Target, acylphosphatase: MRAHVIFEGLVQGVFFRANAQRFAQNHGLTGWVRNMPDGRVEAVFEGDEGSVDDAIEWCSNKQPHARVDRSTVDRSEPTGEYGDFSITH

Starting minibinder, 78 residues: PLKIYNSLSEEQKKSFEHYAKAMGDMDPLEIETVAAIIKREPELAAPAGSTDEEFEKFYSKRAEEFSREYTRIRKELQ

Structure prediction before any mutation:
Amino acid sequence: MRAHVIFEGLVQGVFFRANAQRFAQNHGLTGWVRNMPDGRVEAVFEGDEGSVDDAIEWCSNKQPHARVDRSTVDRSEPTGEYGDFSITH
Amino acid sequence: PLKIYNSLSEEQKKSFEHYAKAMGDMDPLEIETVAAIIKREPELAAPAGSTDEEFEKFYSKRAEEFSREYTRIRKELQ
Repeated sequence: MRAHVIFEGLVQGVFFRANAQRFAQNHGLTGWVRNMPDGRVEAVFEGDEGSVDDAIEWCSNKQPHARVDRSTVDRSEPTGEYGDFSITH
Repeated sequence: PLKIYNSLSEEQKKSFEHYAKAMGDMDPLEIETVAAIIKREPELAAPAGSTDEEFEKFYSKRAEEFSREYTRIRKELQ
């Protein structure tokens, strides 16, 4: 499973990217996360479907400090192109 | 180049290190944004001598205001 996700709300300056990276690494997910110039957070999660869904749910509703008002998810076939989960810019 | 960060006092740079550890990899704009908060709004800046636990408690009480100021200042500096 591959998911491209845009998170909106109070999502920057709340350690979102570091928390997402830690969760993804602990759950065997690859991909990346970045802060967008417009104040949103963009991520790609790739891995087991259940783990990808858990990451989206956790990032949206369970991580400390962030308040996600909306997420936009586009699911697709995994590419296998990622070797880790990184913070990008 | 990192003008605001470089203008921080030694104490302010120690405070900054807590945010750097928690934020993960930051680009120069993000570094300057956090530095600006620490410099301009000391009530939002964790004390330099904080443990990780004290930092988390301090930040948790102020997280919404910190995030709003982060977003505002990041756009200002863009």

All structures and outcomes described here were computed, and none was measured.

## Mutant 1

The starting design, the first baseline, received A to Y at position 22 and S to F at position 67. Binder A22 had rested against target F15, and binder S67 had hydrogen-bonded to the backbone of target Q12. In the prediction, this mutant looked like a step backward. It could not be placed reliably on the target; either new ring may have been too bulky for its site.

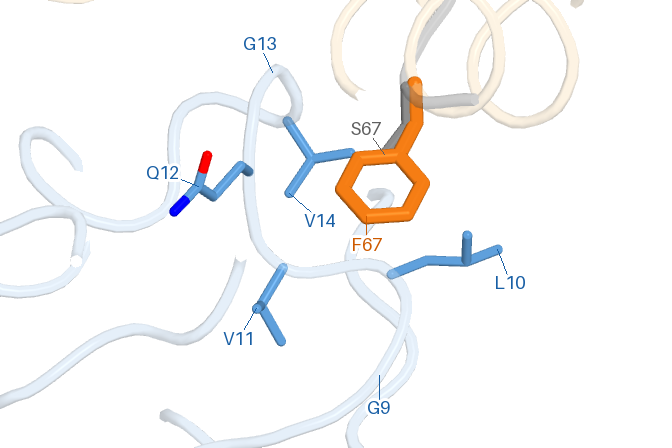
S (gray) to F (orange) at binder position 67, overlaid on the baseline pose, with target G9 to V14 in blue. These views use one predicted model apiece and draw its polar contacts as dashes; some don't hold up in repeat predictions, and the text doesn't count them.

## Mutant 2

D to F at position 25 was paired with Y to K at position 70. The aspartate had touched target I87, and the tyrosine had covered target Q12 and G13. Modelled in complex with the target, the mutant was seemingly a weaker binder. Its contacts were uncertain, but a flexible, charged lysine was plausibly a poor substitute for a flat ring against the target loop.

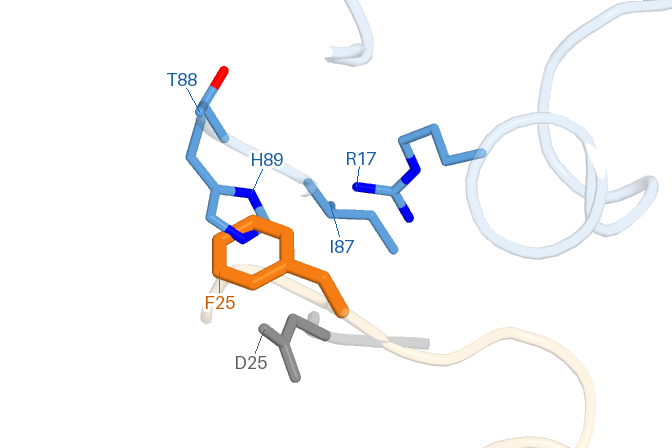
D to F at binder position 25, overlaid on the baseline pose, with target R17, I87 and H89.

## Mutant 3

The mutations were E to Q at position 30 and T to S at position 71. Binder E30 had formed a salt bridge with target R17 and a hydrogen bond with target N35, while binder T71 had only grazed target Q12. With both in place, predicted binding fell. No dependable binding mode emerged. Losing the charge opposite the arginine was a possible cause, although neither mutation was tested alone.

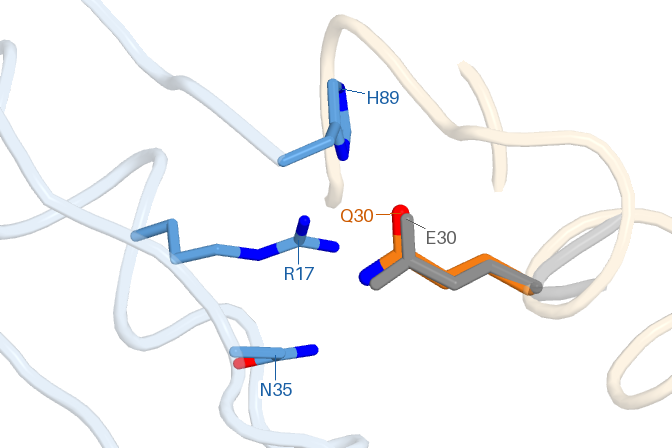
E to Q at binder position 30, overlaid on the baseline pose, with target R17, N35 and H89.

## Mutant 4

K to R at position 75 replaced a helix 4 lysine in marginal contact with target D38. Predicted affinity was essentially flat, and the mutation was not kept. The arginine made the same glancing contact, consistent with an exchange that preserved charge at the edge of the interface.

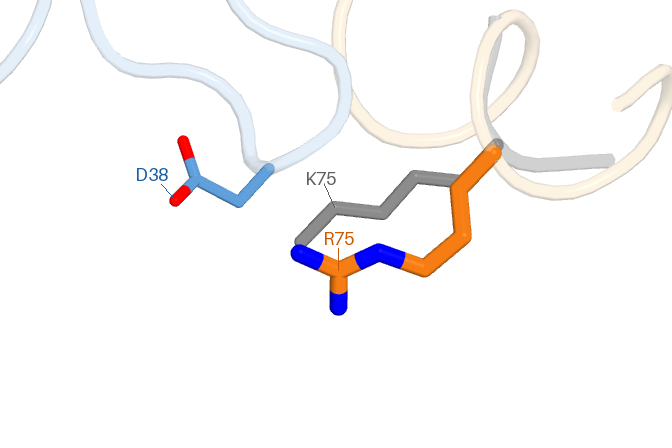
K to R at binder position 75, with target D38.

## Mutant 5

A to W at position 22 accompanied Y to M at position 59. Both original residues had touched target F15, and the tyrosine had also met target H65 and hydrogen-bonded to the backbone of target G13. Bearing these substitutions, the binder was predicted to bind less strongly. Its position on the target was unresolved. Crowding by tryptophan, loss of the tyrosine ring, or both could have been responsible.

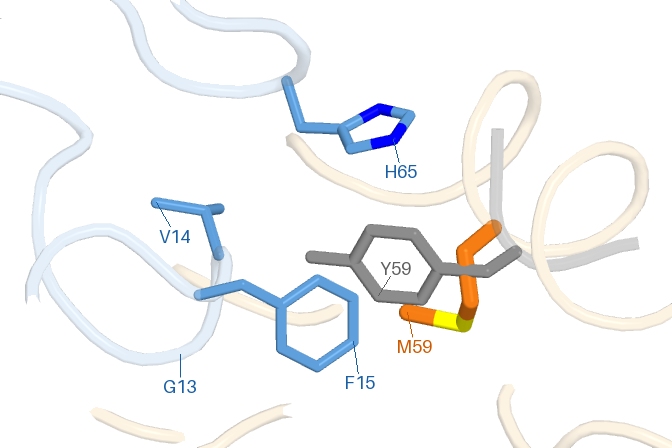
Y to M at binder position 59, with target G13, V14, F15 and H65.

## Mutant 6

A to I at position 22 and D to E at position 27 altered residues lying against target F15 and H89, respectively. Per the model, binding moved downward from the baseline. No trustworthy complex was obtained. The branched isoleucine may have fitted poorly in helix 2, but its effect could not be separated from that of the longer acid.

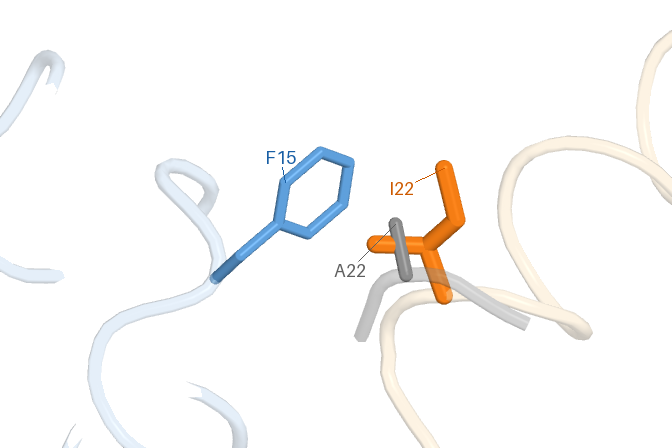
A to I at binder position 22, with target F15.

## Mutant 7

Y to M at position 70 exchanged the ring that lay over target Q12 and G13 for a flexible chain. Computationally, this looked like a setback. The mutant had no well-defined placement. Because glycine leaves the target backbone exposed, a flat ring probably covered this spot better than methionine could.

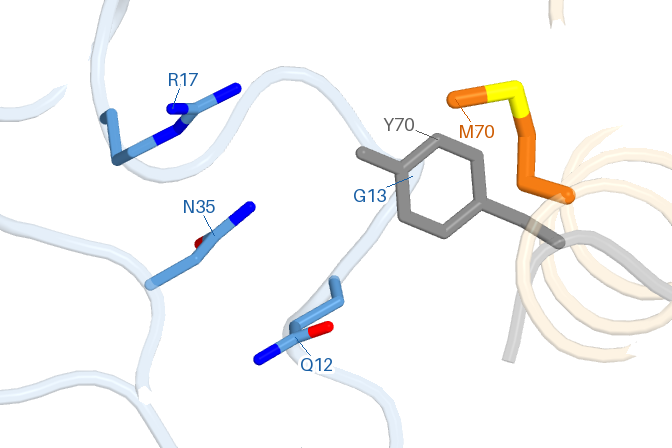
Y to M at binder position 70, with target Q12, G13, R17 and N35.

## Mutant 8

Y to N at position 59 was combined with E to L at position 64. The tyrosine had engaged target G13, F15 and H65, and the glutamate had touched target L10 and paired with target R67. The modelled mutant appeared to be a weaker binder. Its contacts could not be assigned, but removal of an aromatic surface and of a salt bridge each offered a plausible explanation.

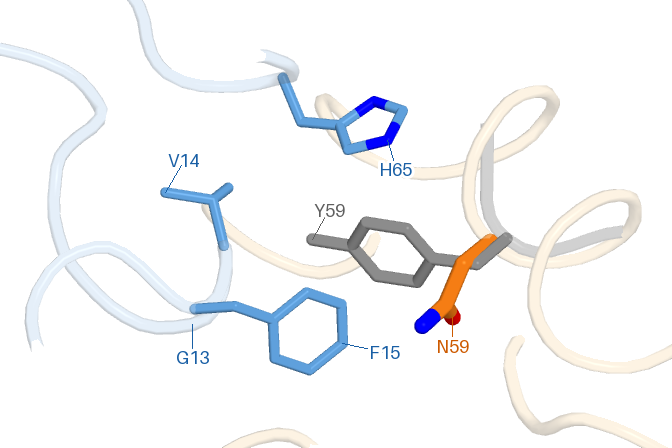
Y to N at binder position 59, with target G13, V14, F15 and H65.

## Mutant 9

With the starting design still the baseline, M to D at position 23 changed a helix 2 residue lying against target G13 and F15. With aspartate in place, predicted binding rose sharply, and this mutant became the baseline. Binder D23 kept the contact with target F15 and added a salt bridge to target R17. A second acid beside that arginine, joining binder E30, likely contributed to the gain.

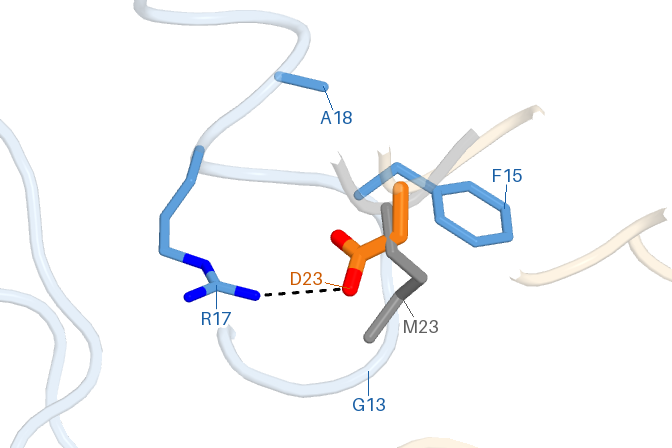
M to D at binder position 23, with target G13, F15, R17 and A18.

## Mutant 10

The mutations were D to E at position 27, which had touched target H89, and E to Q at position 56, which had hydrogen-bonded to target H65. Computed affinity was down by a wide margin. Both contacts survived, but binder F66 lost its packing against target G13, and binder K75 lost a hydrogen bond to the backbone of target D38. This suggested a shift in how the binder sat, which the local contacts did not explain.

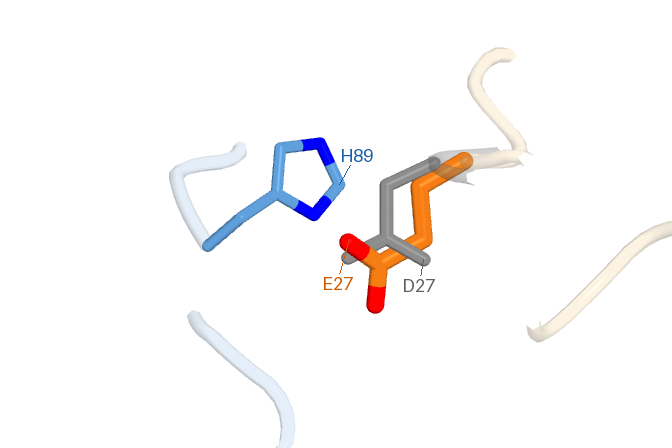
D to E at binder position 27, with target H89.

## Mutant 11

S to M at position 50 affected a binder loop residue with no persistent target contact. Carrying this substitution, the binder was expected to bind less strongly. The methionine likewise found no steady partner, while binder F66 lost contact with target G13. An indirect effect through the loop was possible, but the cause remained unclear.

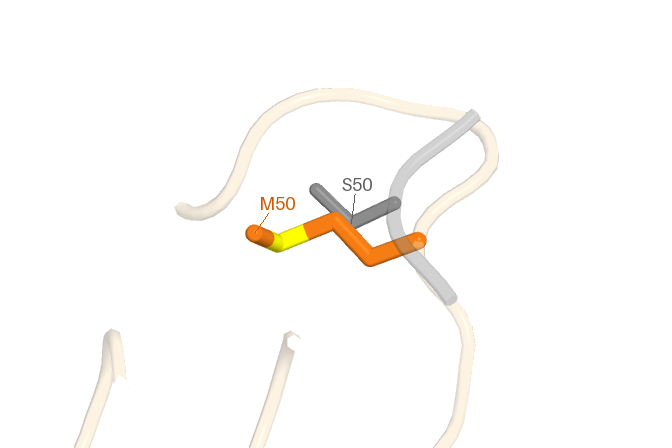
S to M at binder position 50, with no target residue near enough to be drawn.

## Mutant 12

D to F at position 23 was paired with Q to V at position 78. The aspartate had engaged target F15 and R17, and the terminal glutamine had touched target P37 and hydrogen-bonded to its backbone. According to the model, binding dropped far below the baseline. No reliable arrangement was found. Neither nonpolar replacement could supply the original side chain's polar interactions, which may have explained the loss.

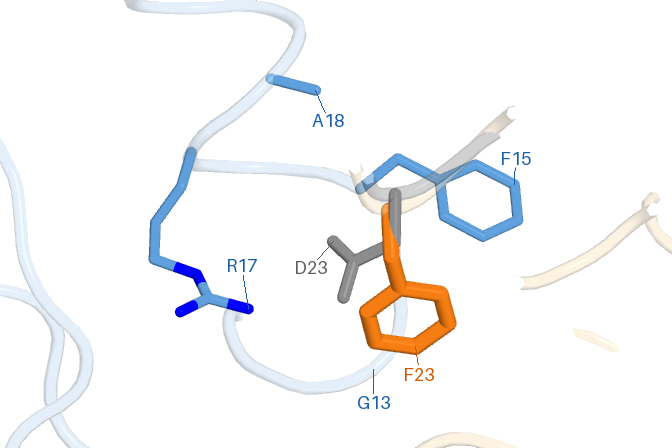
D to F at binder position 23, with target G13, F15, R17 and A18.

## Mutant 13

D to Y at position 23 replaced the acid that met target F15 and R17, and Y to F at position 70 trimmed the hydroxyl from the ring over target Q12 and G13. In the prediction, this looked like a large step backward. Binder Y23 touched target G13 and F15 and hydrogen-bonded to the glycine backbone, while binder F70 preserved the earlier packing. The salt bridge disappeared, as did the contact of binder F66 with target G13, and these losses probably outweighed the new bond.

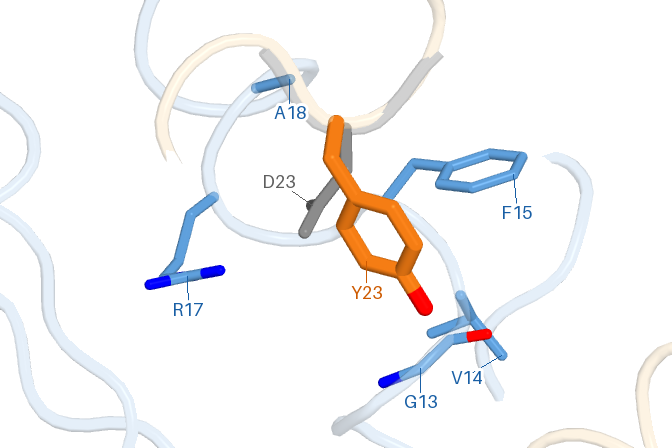
D to Y at binder position 23, with target G13, F15 and R17.

## Mutant 14

A to P at position 22 and Y to F at position 59 changed two neighbours of target F15. The tyrosine had also touched target H65 and hydrogen-bonded to the backbone of target G13. Modelled with the target, the mutant was seemingly a stronger binder, and both mutations entered the baseline.

Binder P22 stayed against target F15, and binder F59 gave up the hydrogen bond but packed against target V14, F15 and H65. Elsewhere, binder D23 lost contact with target F15, binder D25 with target I87, and binder E30 with target N35. Better nonpolar packing may have compensated, although neither mutation could be credited individually.

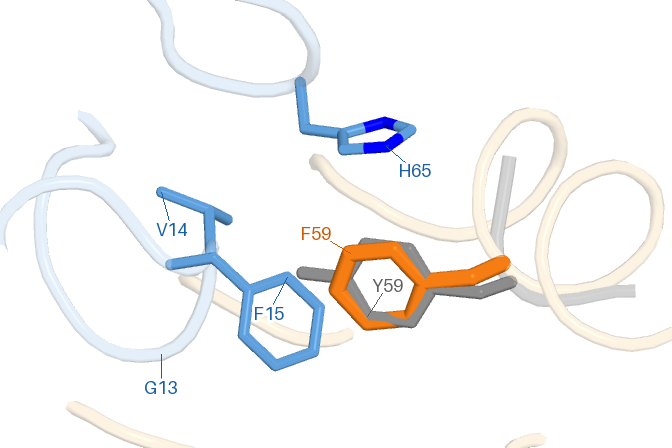
Y to F at binder position 59, with target G13, V14, F15 and H65.

## Mutant 15

D to M at position 23 was combined with Y to F at position 70. In this baseline the aspartate no longer paired with target R17 and only brushed target A18 and Q21, while the tyrosine still covered target Q12 and G13. With both mutations in place, predicted binding rose, giving a new baseline.

Binder M23 packed against target F15, binder F70 retained the ring contacts, and binder E30 regained its hydrogen bond to target N35. Once the salt bridge had gone, a nonpolar chain plausibly suited position 23 better than an unpaired acid, though the phenylalanine may also have helped.

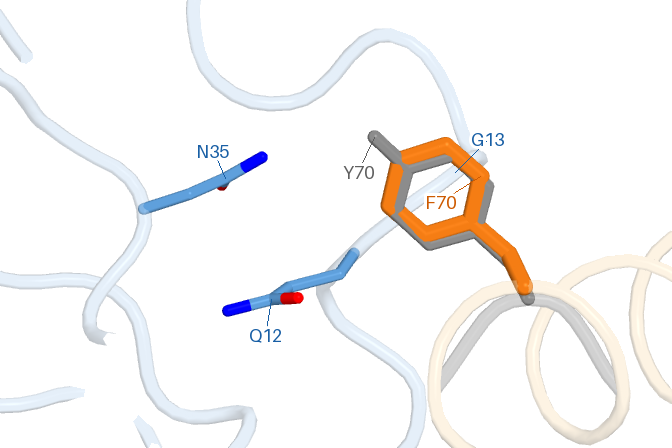
Y to F at binder position 70, with target Q12, G13 and N35.

## Mutant 16

F to M at position 59 replaced the ring adjoining target V14, F15 and H65. Predicted affinity was sharply down. Methionine reached the latter two but not the valine, and new contacts of binder Y19 with target F15 and of the binder D25 backbone with target H89 did not compensate. This patch apparently needed a broad, rigid side chain.

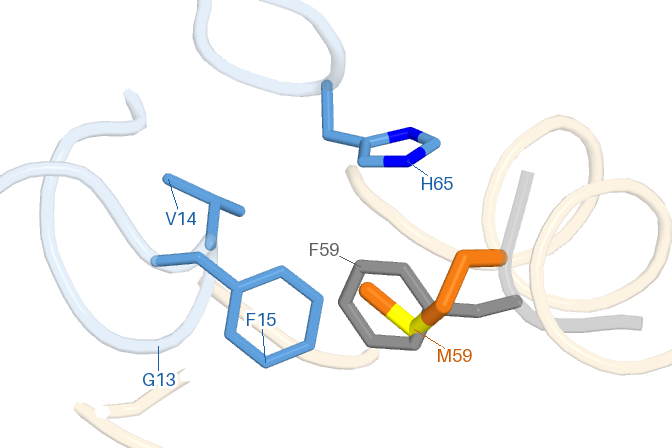
F to M at binder position 59, with target G13, V14, F15 and H65.

## Mutant 17

M to Y at position 23 altered a residue resting on target F15. Bearing the tyrosine, the binder was computed to bind less strongly. Binder Y23 touched target G13 and F15 and hydrogen-bonded to the glycine backbone, as in mutant 13. These added contacts did not explain the decline, although the ring may have been awkward to accommodate.

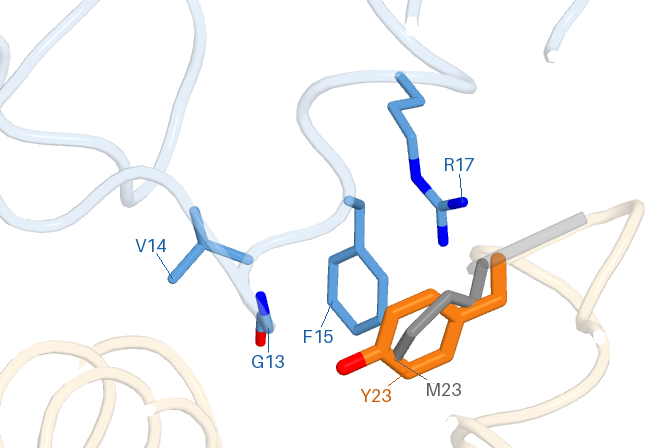
M to Y at binder position 23, with target G13, V14, F15 and R17.

## Mutant 18

E to T at position 30 accompanied F to H at position 66. The glutamate had bonded to target R17 and N35, and the phenylalanine had lain on target G13. Per the model, binding moved neither up nor down appreciably, and the baseline was retained. Binder T30 hydrogen-bonded to target R17, and binder H66 kept the glycine contact. Binder D27 gained a salt bridge to target R17, and the backbone of binder P22 gained a hydrogen bond to target R22, possibly offsetting the missing glutamate.

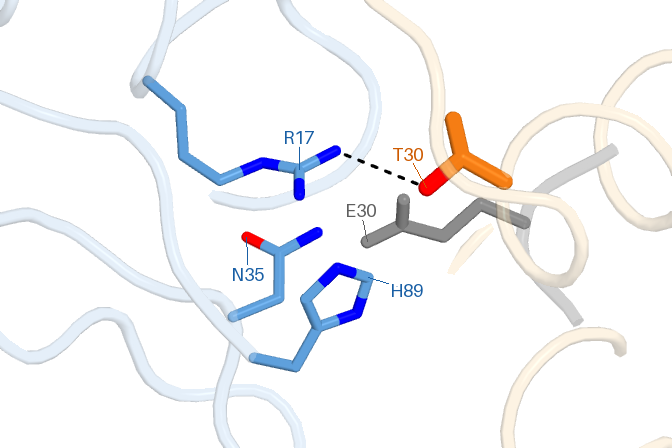
E to T at binder position 30, with target R17, N35 and H89.

## Mutant 19

F to V at position 59 and F to Y at position 66 changed two helix 4 rings, the first against target V14, F15 and H65 and the second against target G13. As modelled, this looked like a major setback. Binder V59 reached only target H65, while binder Y66 still met the glycine. Binder Y19 gained contact with target F15 and binder S60 bonded to target H65, but binder Q78 lost its hydrogen bond to target P37. Given mutant 16, removal of the ring at position 59 was the likelier cause.

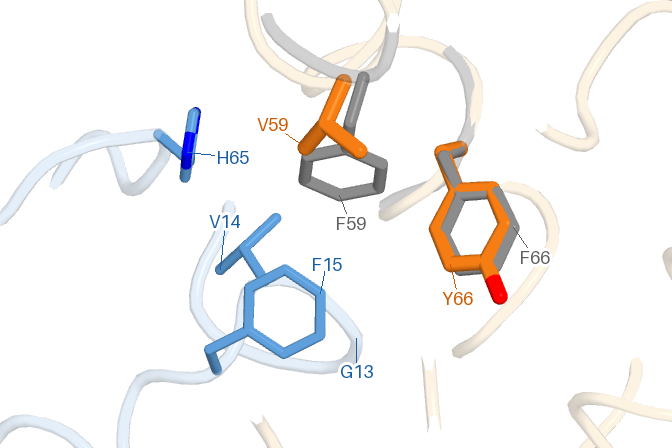
F to V at binder position 59 and F to Y at position 66, with target G13, V14, F15 and H65.

## Final design and target preferences

The best design was mutant 15: PLKIYNSLSEEQKKSFEHYAKPMGDMDPLEIETVAAIIKREPELAAPAGSTDEEFEKFFSKRAEEFSREFTRIRKELQ

It was predicted to bind far better than the starting design, with a confidently modelled interface. It carried A to P at position 22 and Y to F at positions 59 and 70, position 23 having returned to methionine.

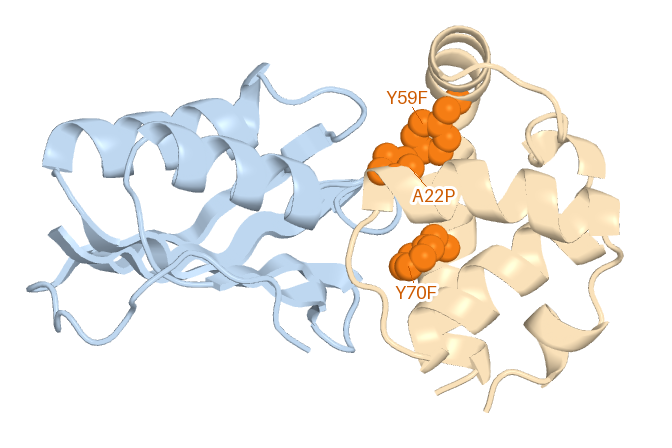
The final complex, with the target in pale blue, the binder in pale orange and side chains differing from the start as orange spheres.

The predictions favored nonpolar cover for the target loop from Q12 to F15. Binder F59 spanned target V14, F15 and H65, binder F66 and F70 laid rings against target G13, and binder P22, M23 and F55 gathered around target F15. Position 22 appeared to suit a compact residue. Position 23 depended on its surroundings, with aspartate favored while it reached target R17 and methionine present in the best design.

Polar contacts bordered this core. Binder E30 engaged target R17 and N35, binder E56 bonded to target H65, and binder E64 paired with target R67. Binder S67, R74, K75 and Q78 hydrogen-bonded to the backbones of target Q12, M36, D38 and P37, respectively, although their separate contributions were not established.

The predictions disfavored non-aromatic residues at binder positions 59 and 70 and aromatic residues at position 23. On weaker evidence from paired mutations, they also argued against bulky side chains at position 22 and against leaving target R17 without an acidic partner.